Mutating a minibinder against N-acetyltransferase GCN5

The site on N-acetyltransferase GCN5 from Paenibacillaceae posed a problem of mixed chemistry. Acidic side chains, which are costly to strip of water, lay beside exposed hydrophobic ones across helices and loops, and an 86-residue minibinder had to accommodate both. Every structure and binding outcome here came from computation rather than experiment.

Target sequence: MSRYRFYPMTKDRALQISKWQYEYPYSMYNMDSSEDSILELMNGEYYYALDEHDDLIGFICVGESARVLGGYTAGIYTDLRKLDMGLGLKPDLAGNGRGQEFLSQVLSFLNNQFSGREYQLVVAAFNERAIKVYERIGFVKETHFMSKYEEKELEFISMSYIKKNE

Starting binder sequence: MRVVDVIRAFRRVIRRLEVRYEQTGDPRIRERLERFKRAYRFLLRRVIHFDNPNDVEVDPKYLKFDGGDPFDFAPYRSELRLENER

Modelled complex:
Amino acid sequence: MSRYRFYPMTKDRALQISKWQYEYPYSMYNMDSSEDSILELMNGEYYYALDEHDDLIGFICVGESARVLGGYTAGIYTDLRKLDMGLGLKPDLAGNGRGQEFLSQVLSFLNNQFSGREYQLVVAAFNERAIKVYERIGFVKETHFMSKYEEKELEFISMSYIKKNE
Amino acid sequence: MRVVDVIRAFRRVIRRLEVRYEQTGDPRIRERLERFKRAYRFLLRRVIHFDNPNDVEVDPKYLKFDGGDPFDFAPYRSELRLENER
């Protein structure tokens, strides 16, 4: 059984990730190769992921980097036991059935790094593919809210993962 | 102190100001927000020269950029609520 490996972001990996291009309708998640995108990835809250062949397959972020502005207004960032998280698969792997395994490995990594935390994420409401993956793993929808993303108002859904063995 | 702790402090202040500006439209908050963003970008540009920012230590004295440094971080210390700065 293959395991993914997670490492703190590096400049070379940030450069690679910043060039990723997603197909419509997920192109709203594209970064550009700007200095600001590299600086964001290098802010200390991001990790890159390698598969068993040492190929770059995705990234995760935790904390402030995983938050969206409308979430503050919606009041979803007040529970200190929750760790905010975000993740992305490499574009050519997204939509090819790799999402559930990747998320499972991400949660295993986070449990090791941040023991005793519960997890929260936000997802655009149109991203039904990602929502189904999150629900299958055990995330539960909680709060629906609007937030600006780029120059648009989009609907987001917060989802929480509560450890069941406590 | 670790540079990532300073980065996190800047992000918290910037996020708070963004929320307040969204709620009020106050141009004084916008001006303050732009000042903090400029200082934050300057800090991050120093940080990207290191392979792993999580291993970088800073002394607040060294956040000050010499040679007529336009971005002295000392004015931001109280609002950033930095601990163990001494």

Each mutant was built on the best design so far, called the parent sequence.

The first mutant had lysine in place of Arg11 and valine in place of Ile14, both in the binder's first helix. Arg11 had formed a salt bridge with target Glu40 and a hydrogen bond to target Ser65, while Ile14 had no lasting contact. The mutant's affinity was estimated to be far higher, and it became the parent sequence. Lys11 kept the bridge and lay against target Glu64, which binder Arg12 and Arg15 now also reached. Binder Tyr40 gained a hydrogen bond to target Glu40. The smaller lysine may have let the helices settle closer, though Val14, still without target contact, could have contributed.

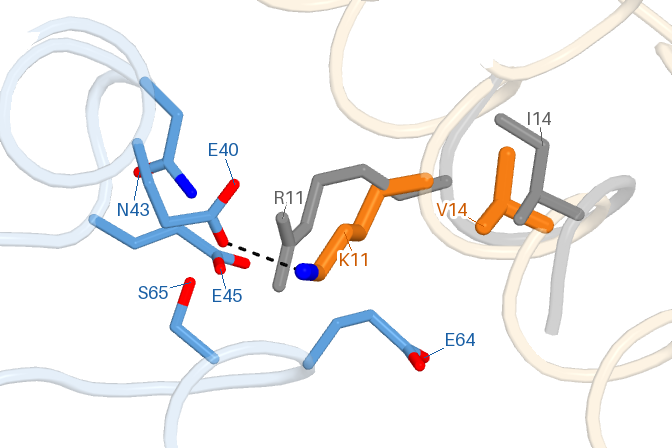
Lysine in place of Arg11 and valine in place of Ile14 near target Glu40, Glu64 and Ser65, with old side chains gray, new ones orange and target residues blue. Here and below, any dashes link polar atoms that lie close in one sampled model; only those that persist from model to model count as bonds in the text.

Next came phenylalanine in place of Tyr40, a second-helix residue that had hydrogen-bonded to target Glu40 and Asn43. Predicted binding suffered severely, and no reliable complex emerged. Only a hydroxyl had been removed, so its hydrogen bonds probably anchored this helix.

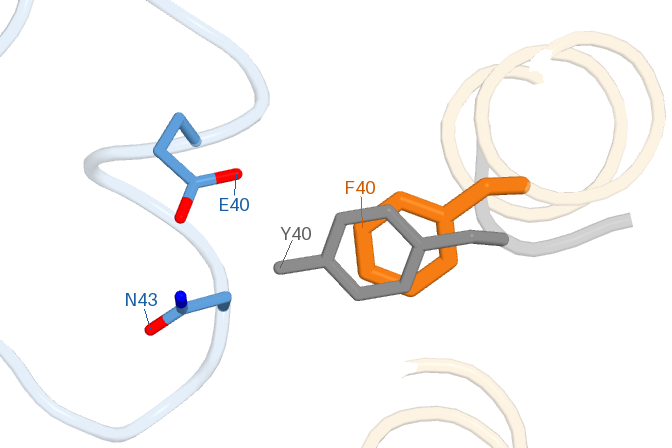
Phenylalanine in place of Tyr40, overlaid on the parent's pose, with target Glu40 and Asn43.

Glutamate in place of Arg15 was paired with histidine in place of Tyr40. Arg15 had hydrogen-bonded to the backbone of target Glu64 and Arg67 and rested on target Tyr72, while Tyr40 held target Glu40 and Asn43. According to the prediction, the pair made the binder far worse at holding the target. Its placement became uncertain. Glutamate cannot donate hydrogen bonds to backbone carbonyls, and histidine is shorter than tyrosine, so either could have been responsible.

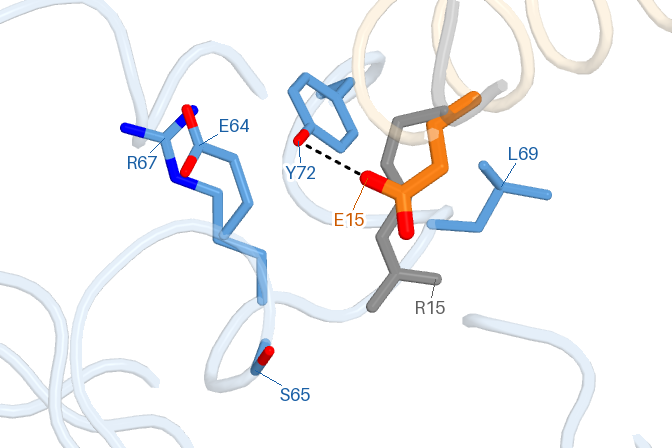
Glutamate in place of Arg15, with target Glu64, Arg67 and Tyr72.

Another mutant carried leucine in place of Lys11 and proline in place of Arg41, residues that had formed salt bridges with target Glu40 and Asp36, respectively. Its estimated affinity fell far below that of the parent sequence, with no dependable binding geometry. Neither replacement could pair with an acid, and proline may also have distorted the second helix.

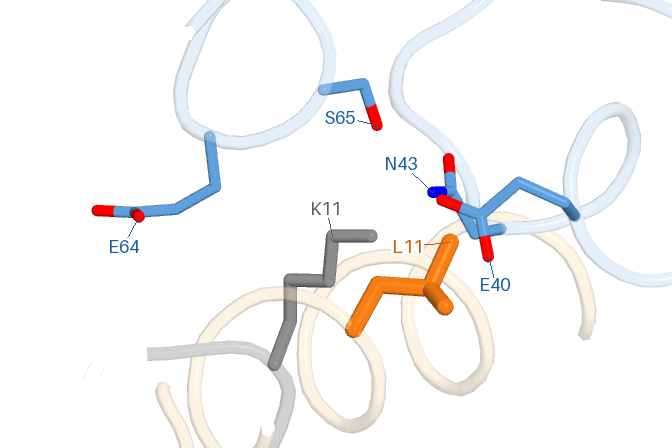
Leucine in place of Lys11, overlaid on the parent's pose, with target Glu40 and Glu64.

Glutamate in place of Lys11, lysine in place of Arg15 and phenylalanine in place of Arg41 came together. The old residues had engaged target Glu40, the backbone at Glu64 and Arg67, and Asp36, respectively. Modelled binding suffered heavily, and the complex could not be placed with confidence. Repulsion between binder Glu11 and the target's acids was one plausible cause among several.

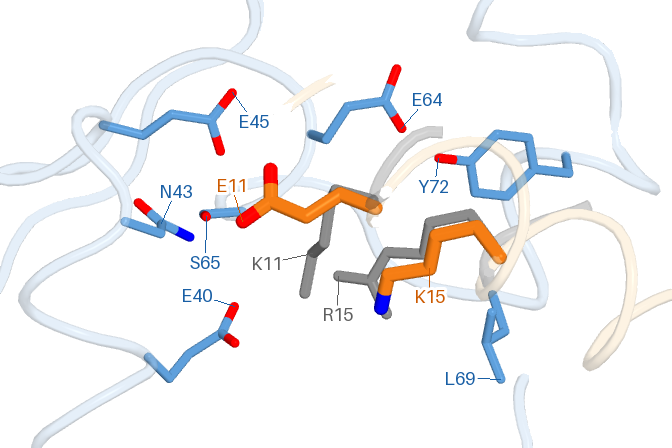
Lysine in place of Arg15 and glutamate in place of Lys11, overlaid on the parent's pose, with target Glu40, Glu64 and Tyr72.

Methionine in place of Ile7, which had rested on target Asn43, accompanied glutamine in place of Lys11, the partner of target Glu40. The prediction made this binder much worse at holding the target, and gave it no trustworthy orientation. Glutamine's polarity perhaps could not substitute for a charge, although methionine was not tested separately.

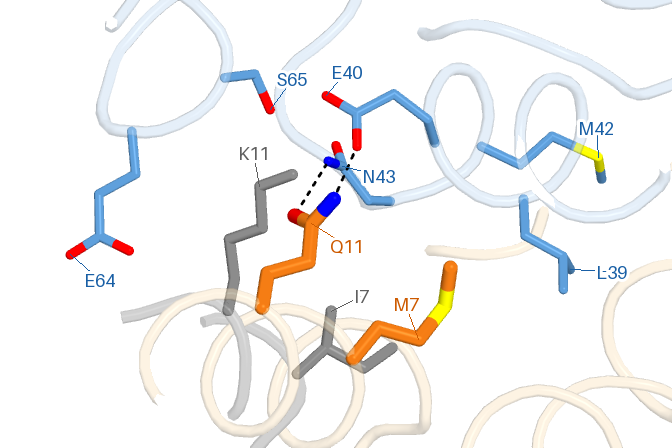
Glutamine in place of Lys11 and methionine in place of Ile7, with target Glu40, Asn43 and Glu64.

In the loop after the second helix, tyrosine was put in place of Asn54, which had no persistent target contact. Affinity was estimated to be higher, and this mutant became the parent sequence. Tyr54 lay against target Pro8, Met9, Met42 and Gly44 and hydrogen-bonded to the backbone of both methionines. It apparently covered unused nonpolar surface while satisfying nearby polar groups.

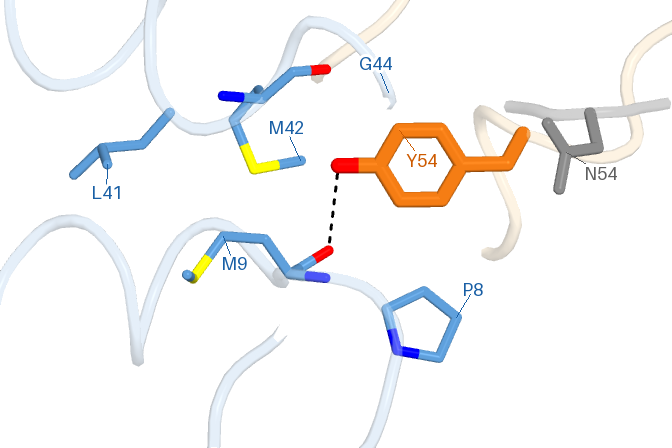
Tyrosine in place of Asn54, with target Pro8, Met9, Met42 and Gly44.

Valine in place of Ile48 was combined with valine in place of Asn52. Ile48 had sat against target Leu39 and Met42, while Asn52, in the loop, had no regular partner. Predicted binding was essentially unaffected, and the parent sequence stayed. Val48 kept both hydrophobic contacts and reached target Lys11, while Val52 gained none. Small gains and losses elsewhere may have balanced.

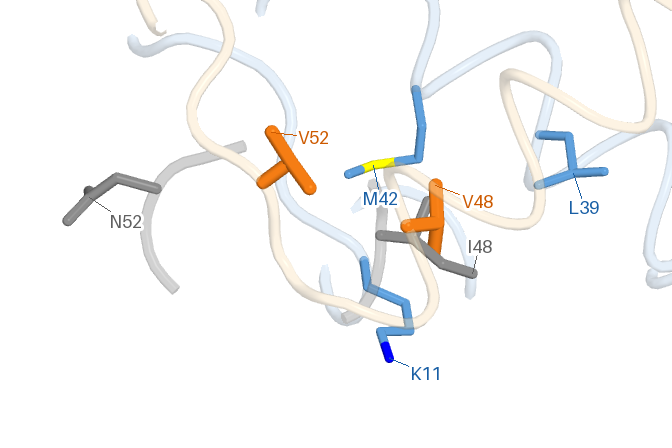
Valine in place of Ile48 and of Asn52, with target Lys11, Leu39 and Met42.

The next mutant had threonine in place of Val4, glutamate in place of Leu44 and tyrosine in place of Arg45. Val4 had only grazed target Asn43 and Gly44. Leu44 had covered target Leu39 and Asn43, and Arg45 had leaned on Leu39 while bridging to target Glu35. According to the prediction, the binder became far worse at holding the target, with no convincing docked arrangement. An acid facing a hydrophobic patch and the loss of a salt bridge were both likely costs.

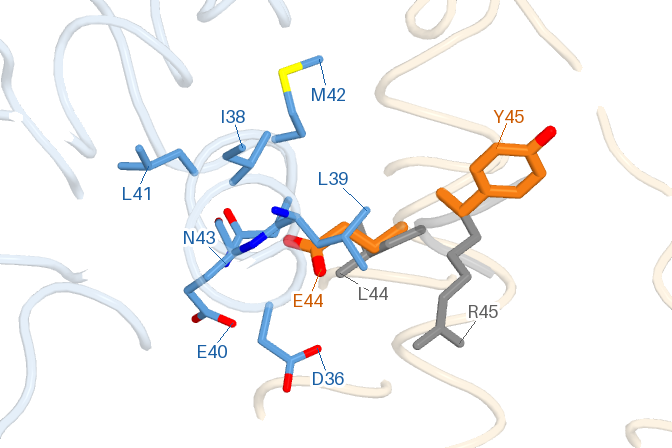
Glutamate in place of Leu44 and tyrosine in place of Arg45, overlaid on the parent's pose, with target Asp36, Leu39 and Asn43.

Histidine in place of Lys11 and methionine in place of Arg45 altered the partners of target Glu40 and Glu35. Estimated affinity was far lower than that of the parent sequence, and the binder's position was unresolved. Histidine is mostly neutral and methionine uncharged, so both salt bridges were presumably lost.

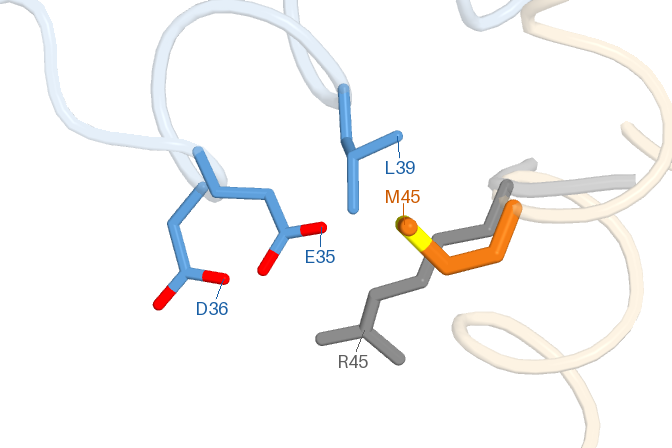
Methionine in place of Arg45, with target Glu35, Asp36 and Leu39.

Valine in place of Ile48, over target Leu39 and Met42, was then tried alone. Computed binding was about unchanged, and the mutation was not kept. Valine retained both contacts, suggesting that isoleucine's extra carbon added little. A salt bridge from binder Glu22 to target Lys148 disappeared without evident cost.

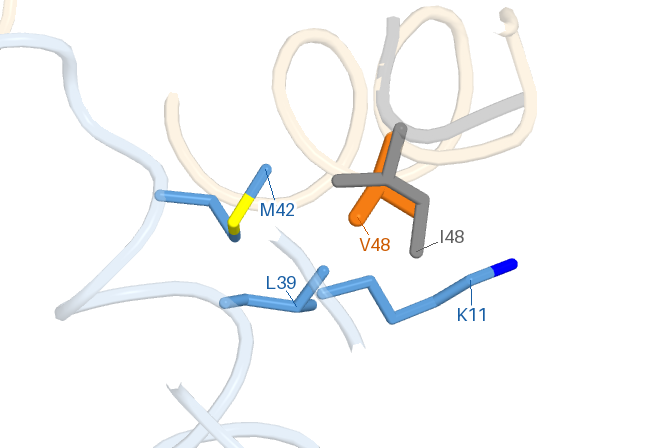
Valine in place of Ile48, with target Lys11, Leu39 and Met42.

Methionine in place of Arg8, serine in place of Arg15 and valine in place of Glu18 all lay in the first helix. The arginines had hydrogen-bonded to the target backbone, Arg8 at Gly44 and Arg15 at Glu64 and Arg67, and Glu18 had touched target Leu69. The prediction left this binder far worse at holding the target. Met8 met target Asn43 and Glu45, Ser15 touched target Tyr72, and Val18 stayed on Leu69. The backbone hydrogen bonds were gone, however, which probably mattered.

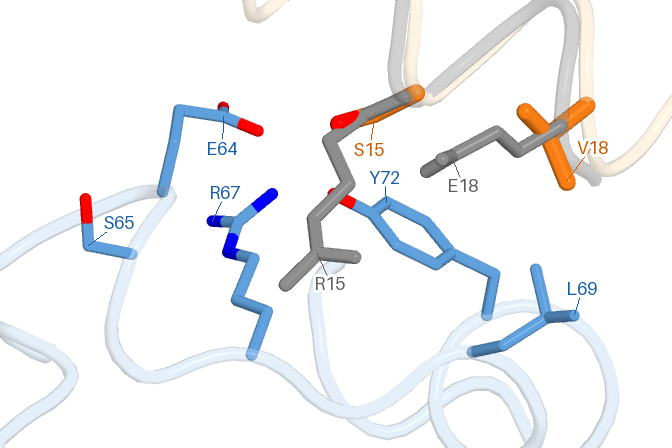
Serine in place of Arg15 and valine in place of Glu18, with target Glu64, Arg67, Leu69 and Tyr72.

Lysine in place of Arg8 and of Arg12 came with phenylalanine in place of Leu80. Arg8 had bonded to the backbone of target Gly44, Arg12 had rested on target Glu64, and Leu80, in the third helix, had no stable target contact. Affinity was estimated to be higher, and the mutant became the parent sequence. Lys8 kept the hydrogen bond and added packing against target Gly44 and Glu45, Lys12 stayed on Glu64, and Phe80 gained no contact. A closer fit at position 8 may have helped, but no mutation was isolated.

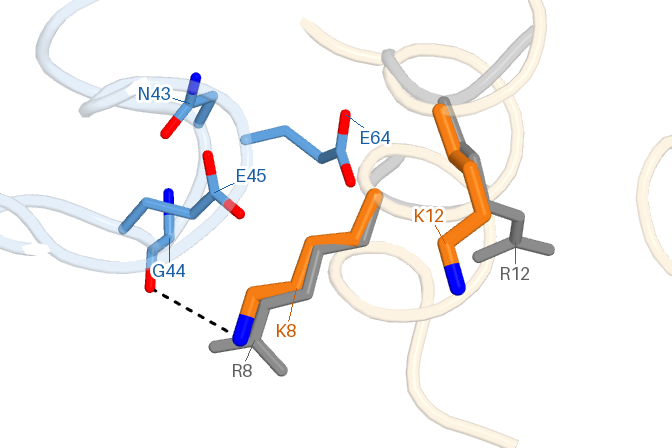
Lysine in place of Arg8 and of Arg12, with target Gly44, Glu45 and Glu64.

On this background, valine was again put in place of Ile48, the neighbor of target Leu39 and Met42. Predicted binding hardly moved, and isoleucine was retained. Valine preserved both contacts, so either branched side chain seemed adequate.

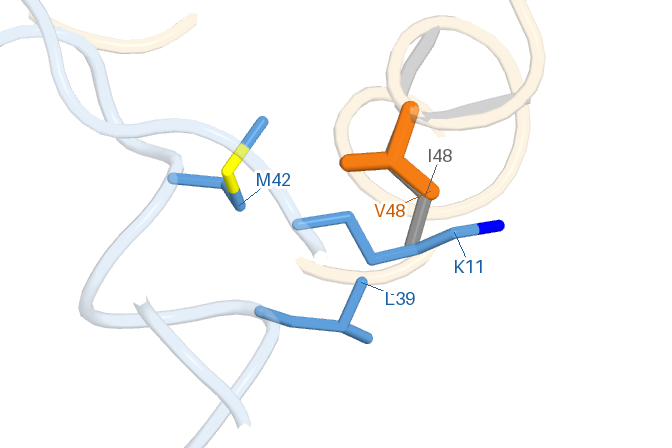
Valine in place of Ile48, with target Leu39 and Met42.

Phenylalanine in place of His49 was paired with leucine in place of Arg77. His49 had just brushed target Lys11, and Arg77 had no consistent target contact. According to the prediction, the pair made the binder worse at holding the target. Neither new residue engaged the target, but binder Tyr54 lost its hydrogen bond to target Met42, hinting at an indirect shift of the loop.

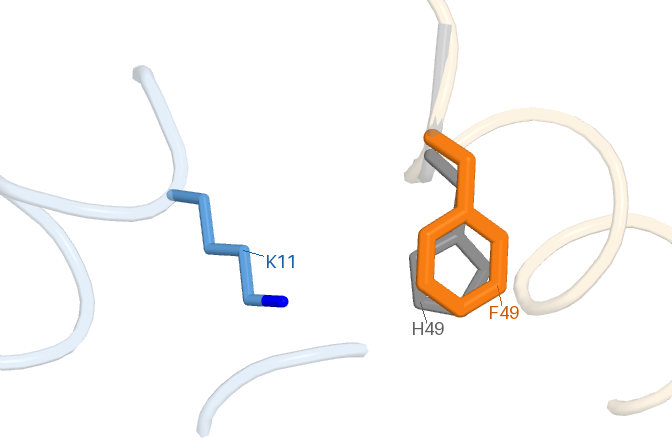
Phenylalanine in place of His49, with target Lys11.

Phenylalanine was then put in place of Tyr54, which had packed among target Pro8, Met9, Met42 and Gly44 and bonded to the methionines' backbone. Estimated affinity was lower than that of the parent sequence. Phe54 kept only Pro8 and Gly44, suggesting that the hydroxyl both supplied hydrogen bonds and seated the ring.

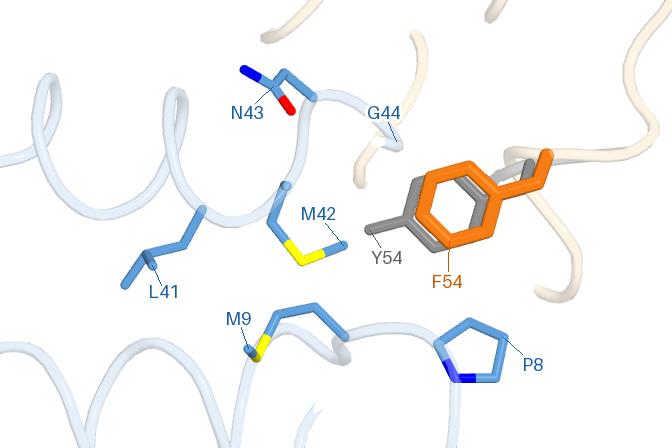
Phenylalanine in place of Tyr54, with target Pro8, Met9, Met42 and Gly44.

Valine in place of Arg35 and of Leu43 joined phenylalanine in place of His49. Of these second-helix residues, only His49 had reached the target, faintly, at Lys11. Modelled binding suffered greatly. The new residues made no lasting contacts, and binder Arg16 lost a salt bridge to target Glu64. The contacts did not explain so large a drop, though valine's poor helix propensity may have contributed.

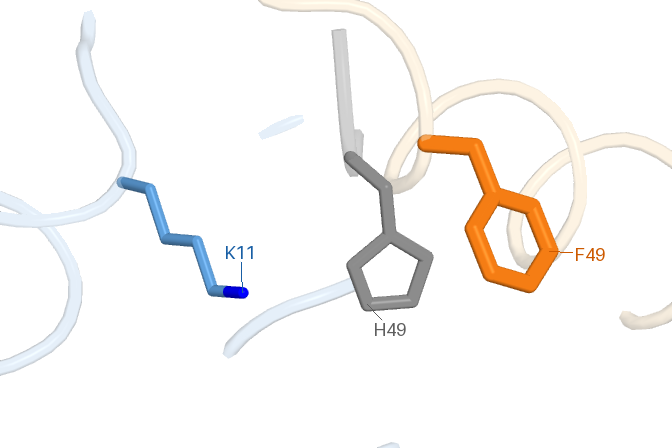
Phenylalanine in place of His49, with target Lys11.

The best design overall carried lysine in place of Arg8, Arg11 and Arg12, valine in place of Ile14, tyrosine in place of Asn54 and phenylalanine in place of Leu80. It was predicted to bind far better than the starting design, with a confidently modelled interface.

Final binder sequence: MRVVDVIKAFKKVVRRLEVRYEQTGDPRIRERLERFKRAYRFLLRRVIHFDNPYDVEVDPKYLKFDGGDPFDFAPYRSEFRLENER

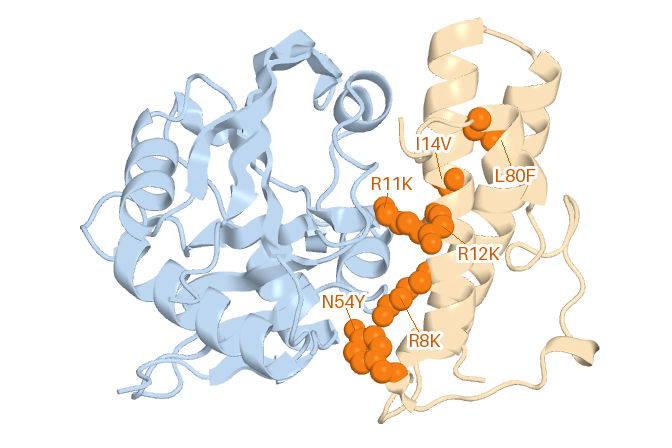
The whole final complex, with the target pale blue, the binder pale orange and side chains that differ from the start as orange spheres.

The predictions favored positive side chains facing this target's acids: lysine at binder position 11 for Glu40, and arginines at 41 and 45 for Asp36 and Glu35. They also favored lysine at 8 and arginine at 15 as donors to the target backbone, although all these charged positions were changed only alongside others. The clearest evidence supported tyrosines at binder positions 40 and 54, the former bonding to target Glu40 and Asn43 and the latter to the backbone of target Met9 and Met42. The target's Leu39 and Met42 patch suited aliphatic cover, with leucine at 44 and either isoleucine or valine at 48. The predictions argued against removing either tyrosine hydroxyl, neutralizing or reversing the positive charges, putting an acid on the hydrophobic patch, and assuming that residues with little target contact were free to change.